A binder to the pilus assembly protein of Nocardioides daphniae faced two kinds of chemistry at one site. A largely hydrophobic helix offered surface to bury, while beside it lay arginines and exposed strands, whose charges and backbone groups would need partners if they gave up water. All structures and binding effects described here were computed, and experiments would be needed to confirm them.

Target sequence: MPLLMVMILLAVQFSMYHLGRQTASSAARETARVMRVTGDPAAARARGQVYIDQVGKGVLDAPEIVIRPLGTDRVQVEVTGKSLKVLPWVPAITQKVEAPVERFVEAS

The starting design, a 75-residue minibinder with two helices, was the first lead: DNDYDDDDDEVDNLIDDIKLLLQIHAIVSILKYEVIKKSKGKGSKETIFEISVATIFHIVLDLLIIYIIYKLLNQ

## Step 1: D3R and E50M

Binder D3, in the N-terminal loop, had no stable contact, while E50, in helix 2, lay against target M1 and L3. The pair was predicted to make the binder less potent than the current lead. No reliable pose emerged, leaving the cause unclear.

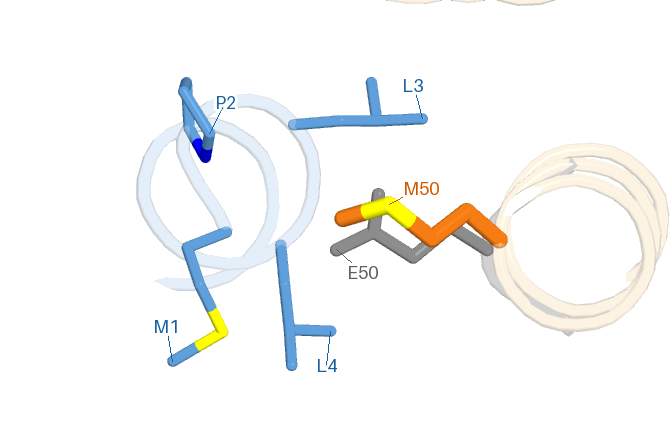
E50M near target M1 to L4, with the old side chain gray, the new one orange and target residues blue. The close-ups each come from a single predicted structure, whose polar contacts are dashed; a bond that most other predictions lack is treated as absent in the text.

## Step 2: D6M, L20H, E50D and V53E

Binder D6 grazed target K96, and L20, in helix 1, rested on target F14 and Y17. Binder E50 met target M1 and L3, and V53 met target M7. Predicted affinity was far lower than the current lead's. The variant could not be placed confidently; putting polar groups against hydrophobic surface may have been costly.

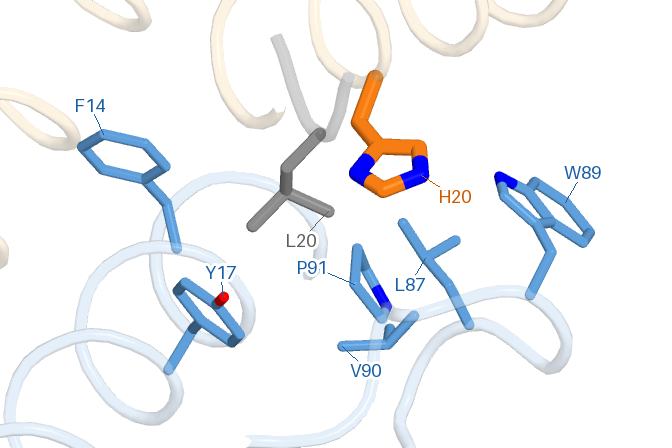
L20H, overlaid on the earlier pose, near target F14 and Y17.

## Step 3: D3P, D16E, L20M and I24M

Binder D3 was free, D16 hydrogen-bonded to target Y17, and L20 and I24 covered target L10, F14 and Y17. Given these substitutions, the variant was expected to surpass the current lead, and it was carried forward. Both methionines kept their predecessors' partners, binder E16 touched Y17 without the hydrogen bond, and P3 stayed free. Contacts with target L87 and W89 were lost elsewhere. Flexible methionines may have fitted the aromatic surface better, but no substitution was isolated.

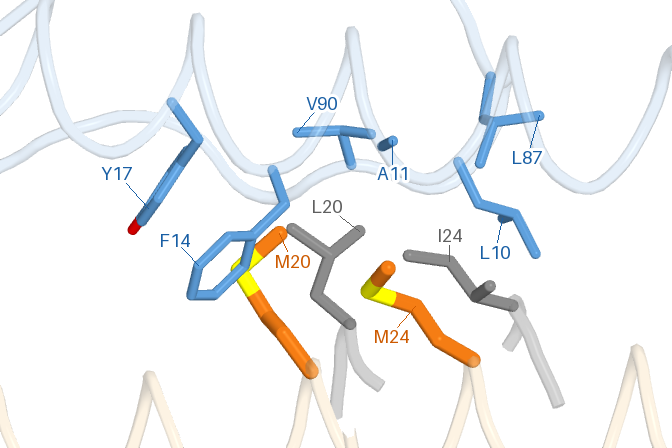
L20M and I24M near target L10, F14 and Y17.

## Step 4: D9Q

Binder D9, in helix 1, only brushed target Q95 and K96. D9Q was predicted to make the binder far more potent, and the variant became the current lead. Glutamine lay against Q95 and hydrogen-bonded to the K96 backbone. Binder Y4 also gained target R29, while E16 gained a hydrogen bond to target Y17 and a salt bridge to target R21. The longer, neutral amide probably suited the strand and helped seat its neighbours.

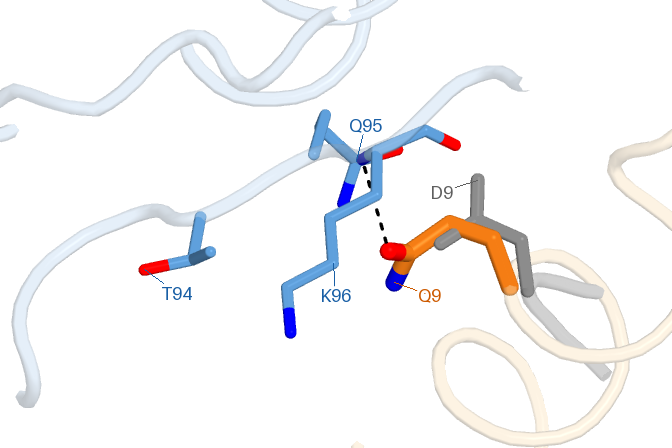
D9Q beside target T94, Q95 and K96.

## Step 5: Y4F and V35A

Binder Y4, in the loop, nestled among target R29, A32, R33, V97 and A99, while V35 skimmed target L3. Computed affinity was similar, and the current lead was retained. Phenylalanine kept every partner except R29, and alanine had none, suggesting that the ring mattered more than its hydroxyl.

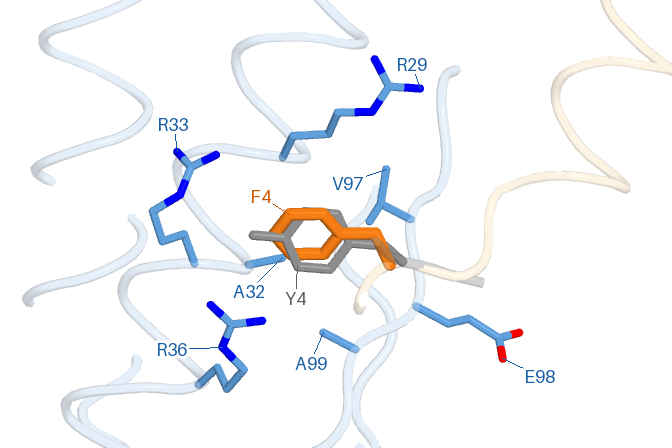
Y4F among target R29, A32, R33, V97 and A99.

## Step 6: Y4Q and E50Y

Binder Y4 occupied that same patch, while E50 touched target M1 and L3 and hydrogen-bonded to the M1 backbone. The variant was expected to fall short of the current lead. Glutamine found no stable partner, and tyrosine lay on target M1 and L4 without the hydrogen bond. Binder D5 also lost its backbone bond to target E98. Either end of the interface could have been responsible.

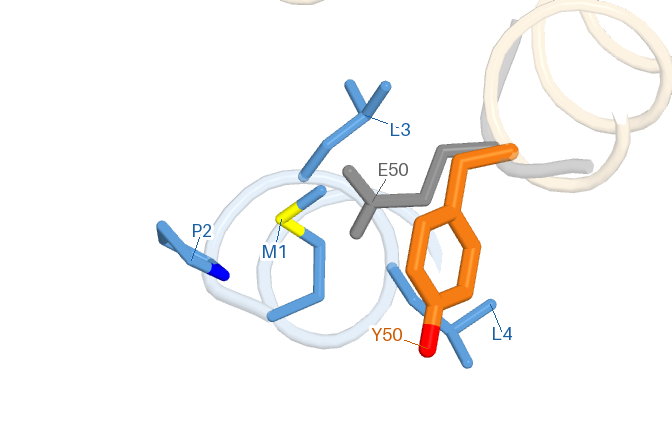
E50Y near target M1 to L4.

## Step 7: Y4F and L21K

Y4F was now paired with a substitution at binder L21, which rested on target F14. Together they were predicted to leave the binder far less potent, with no dependable pose. Since Y4F had been tolerated in step 5, the likelier cause was a charged lysine where leucine had covered an aromatic ring.

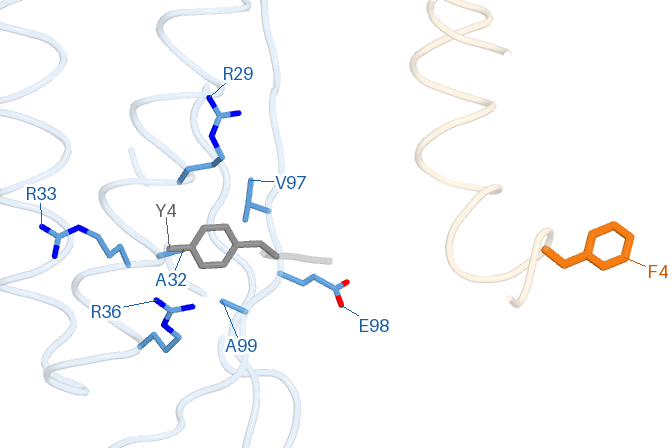
Y4F, overlaid on the earlier pose, near target A32, R33, V97 and A99.

## Step 8: N13Y and E16W

Binder N13 hydrogen-bonded to target Q95 and, through backbone, to target R21; E16 engaged target Y17 and R21. Modelled affinity fell far below the current lead's. The pose was uncertain, but two bulky rings plausibly disrupted this polar network.

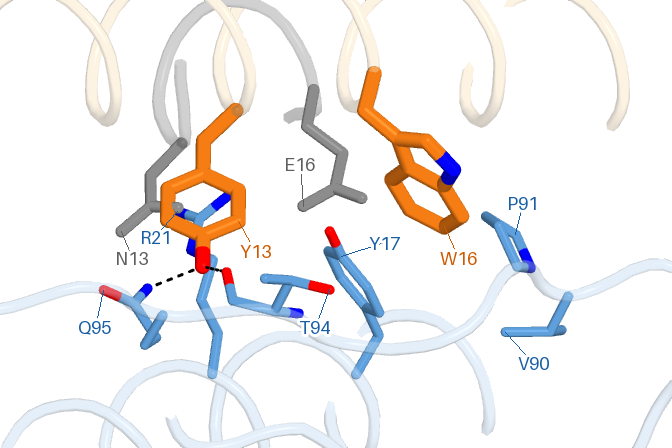
N13Y and E16W near target Y17, R21 and Q95.

## Step 9: D1H and Q9R

Binder D1 had no regular partner, whereas Q9 held target Q95 and the K96 backbone. The variant was expected to fall far short of the current lead. Histidine remained free, arginine scarcely reached the strand, and binder Y4 lost target R29, A32 and V97. A long cation beside K96 was probably a poor replacement for the amide.

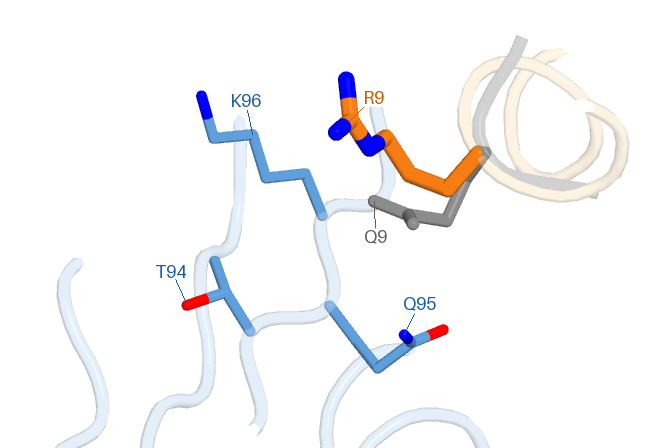
Q9R beside target T94, Q95 and K96.

## Step 10: E16R, D17V, K32E and E50D

Binder E16 and D17 both formed salt bridges with target R21, K32 grazed target L3, and E50 bonded to the target M1 backbone. These substitutions were predicted to weaken binding greatly, and no trustworthy pose resulted. Removing both acidic partners of R21 offered one explanation.

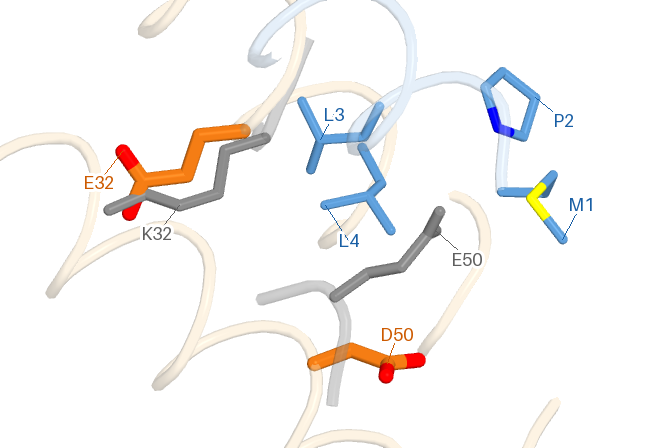
E50D and K32E, overlaid on the earlier pose, near target M1 to L4.

## Step 11: E16R and F57L

Binder E16 bridged target Y17 and R21, while F57, in helix 2, lay on target M7. Predicted affinity was far lower, and the placement was unresolved. Arginine may have repelled R21, although the smaller leucine could also have contributed.

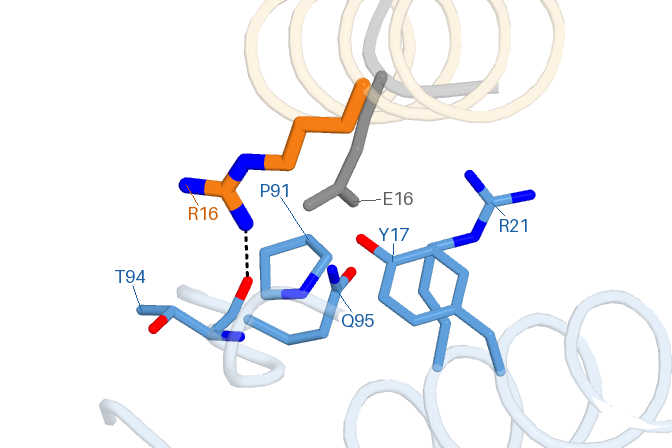
E16R near target Y17 and R21.

## Step 12: D6E, E50P, V53F and F57L

Binder D6 brushed target K96 and V97, E50 held the target's N-terminus, and V53 and F57 shared target M7. The variant was expected to bind far more weakly than the current lead. No convincing pose was found. Proline may have distorted helix 2, or phenylalanine crowded M7.

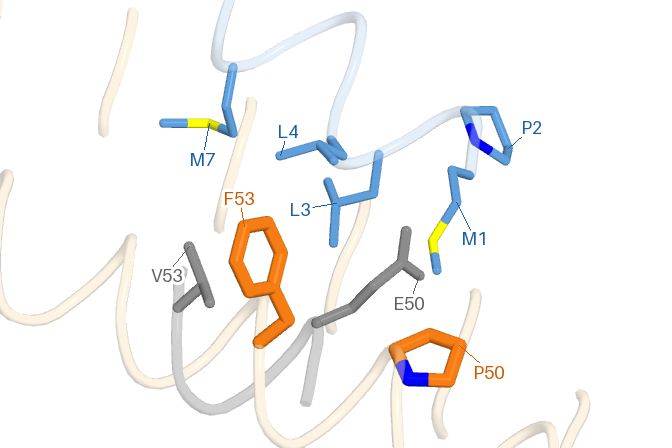
E50P and V53F near target M1, L3, L4 and M7.

## Step 13: E16D and I68F

Binder E16 engaged target Y17 and R21, while I68, in helix 2, had no lasting contact. The pair was predicted to reduce potency. Aspartate only just reached Y17 and R21, and phenylalanine grazed target F14. With charge conserved at position 16, the result suggested that reach mattered too.

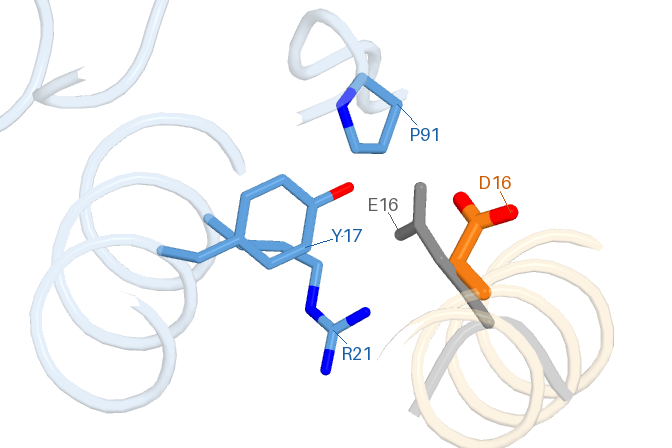
E16D near target Y17, R21 and P91.

## Step 14: G43P and V53A

Binder G43 lay in the loop between helices without a target partner, and V53 pressed on target M7. Computed affinity was higher, and this variant became the current lead. Proline remained free and alanine only skimmed M7, but binder E50 gained a hydrogen bond to the target L3 backbone. A stiffer loop or a smaller side chain may have let helix 2 settle better.

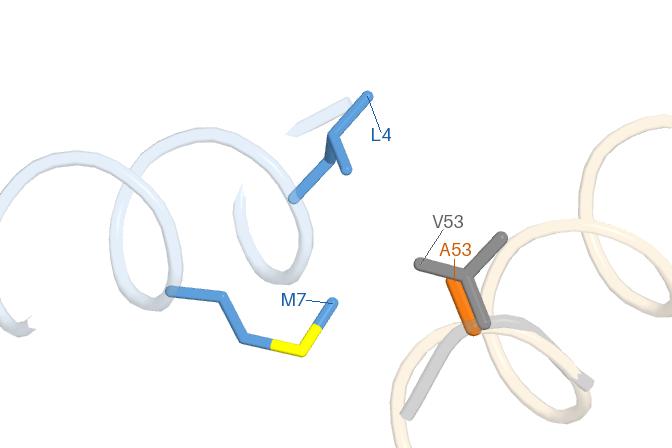
V53A beside target L4 and M7.

## Step 15: I27M and F57W

Binder I27, in helix 1, touched target L10 and W89, and F57 touched target M7. The variant was expected to fall short of the current lead. Yet it kept those contacts, tryptophan added L10, and binder D5 gained a salt bridge to target R74. The contacts did not explain the decline.

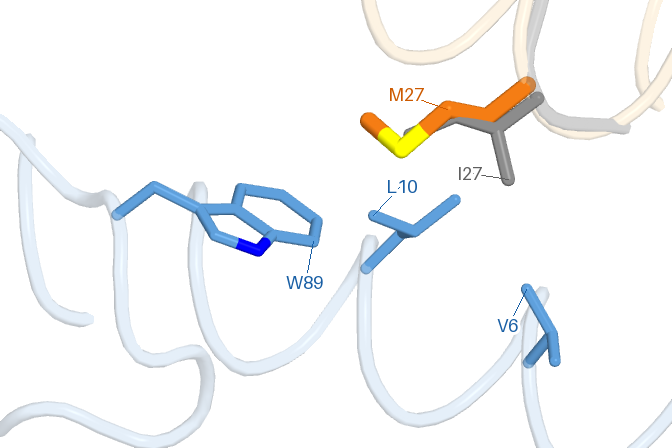
I27M near target V6, L10 and W89.

## Step 16: N13M

Binder N13 lay against target R21 and hydrogen-bonded to target Q95. N13M alone was predicted to make the binder far less potent. Methionine preserved the R21 contacts but lost the Q95 bond, and binder Y4 lost target A32, R33 and V97. The amide apparently helped hold the binder in register with the strand.

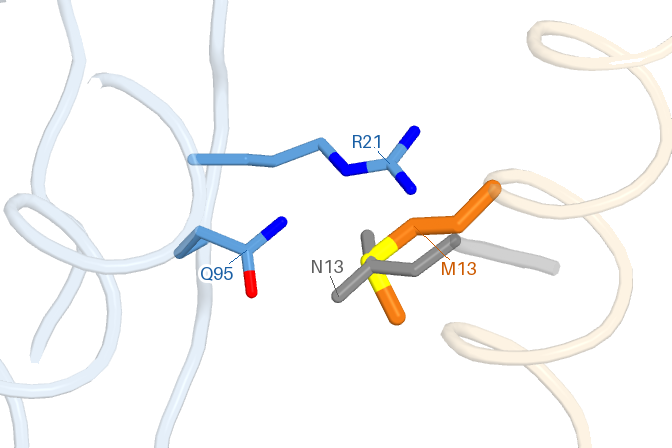
N13M beside target R21 and Q95.

## Step 17: N2E, Y4M, Q9E and A53W

Binder N2 grazed target R29, Y4 filled its patch, Q9 held target Q95 and K96, and A53 skimmed target M7. Predicted affinity was lower than the current lead's. Binder E9 bonded to both strand residues and W53 reached target L4, but E2 and M4 lacked partners. Binder D5 and E16 also lost their bonds to the target. Losing the aromatic anchor may have outweighed the gains.

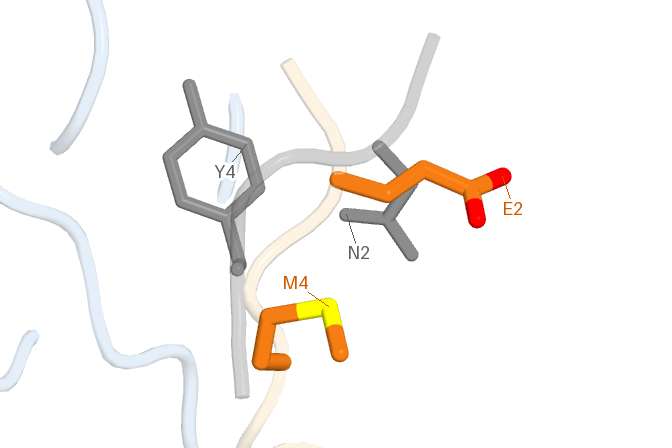
Y4M and N2E, with the old binder overlaid on the new pose and no target residue close enough to draw.

## Step 18: P3K, Q9H, E16D and F49L

Binder P3 brushed target R36 and P100, Q9 held the strand, E16 engaged target Y17 and R21, and F49 touched target M1. The variant was expected to fall far short of the current lead. Lysine and leucine had no partners, histidine bonded to target Q95 rather than the K96 backbone, and aspartate moved to target P91. Binder M20 gained new partners while Y4 and D5 lost some, suggesting a shifted pose.

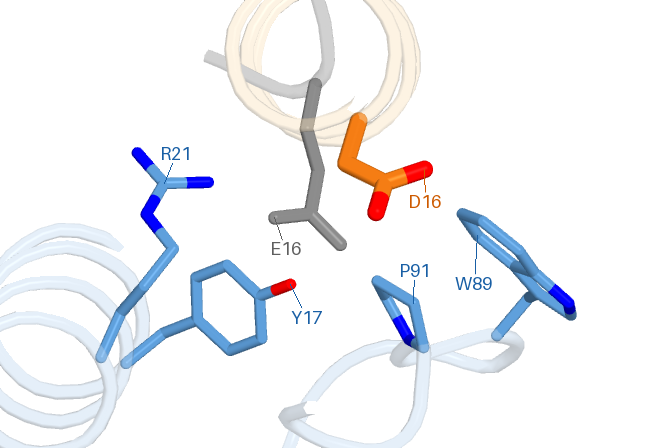
E16D near target Y17, R21, W89 and P91.

## What the target favored

The best design came from step 14 and carried D3P, D9Q, D16E, L20M, I24M, G43P and V53A. It had a confidently modelled interface and was predicted to bind far better than the start.

Final sequence: DNPYDDDDQEVDNLIEDIKMLLQMHAIVSILKYEVIKKSKGKPSKETIFEISAATIFHIVLDLLIIYIIYKLLNQ

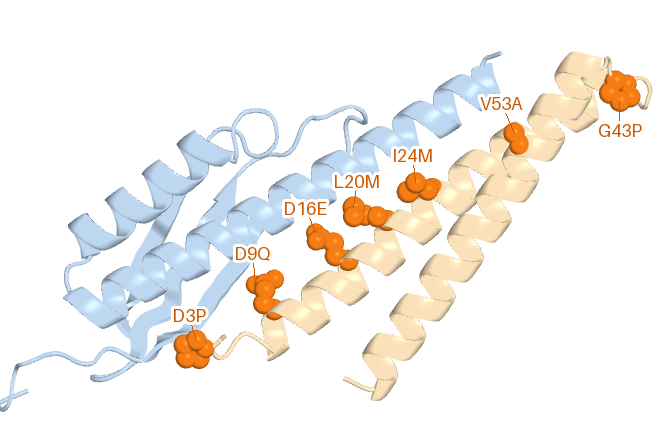
The final complex, with the target pale blue, the binder pale orange and side chains differing from the start as orange spheres.

The predictions favored an aromatic ring at binder position 4, against target A32, R33, V97 and A99. They favored amides at binder positions 9 and 13 for target Q95 and the K96 backbone, the best-isolated preferences, and acids at 16 and 17 for target R21, with glutamate's reach at 16.

Along the target's hydrophobic helix, the favored design used nonpolar side chains at binder positions 20, 21, 24, 27, 28, 31 and 57, a small residue at 53, and glutamate at 50 to bond with the target's N-terminal backbone. The predictions argued against positive charge at 9 or 16, charge beside target F14, and hydrophobic replacements within the polar network, though most of that evidence came from combined substitutions.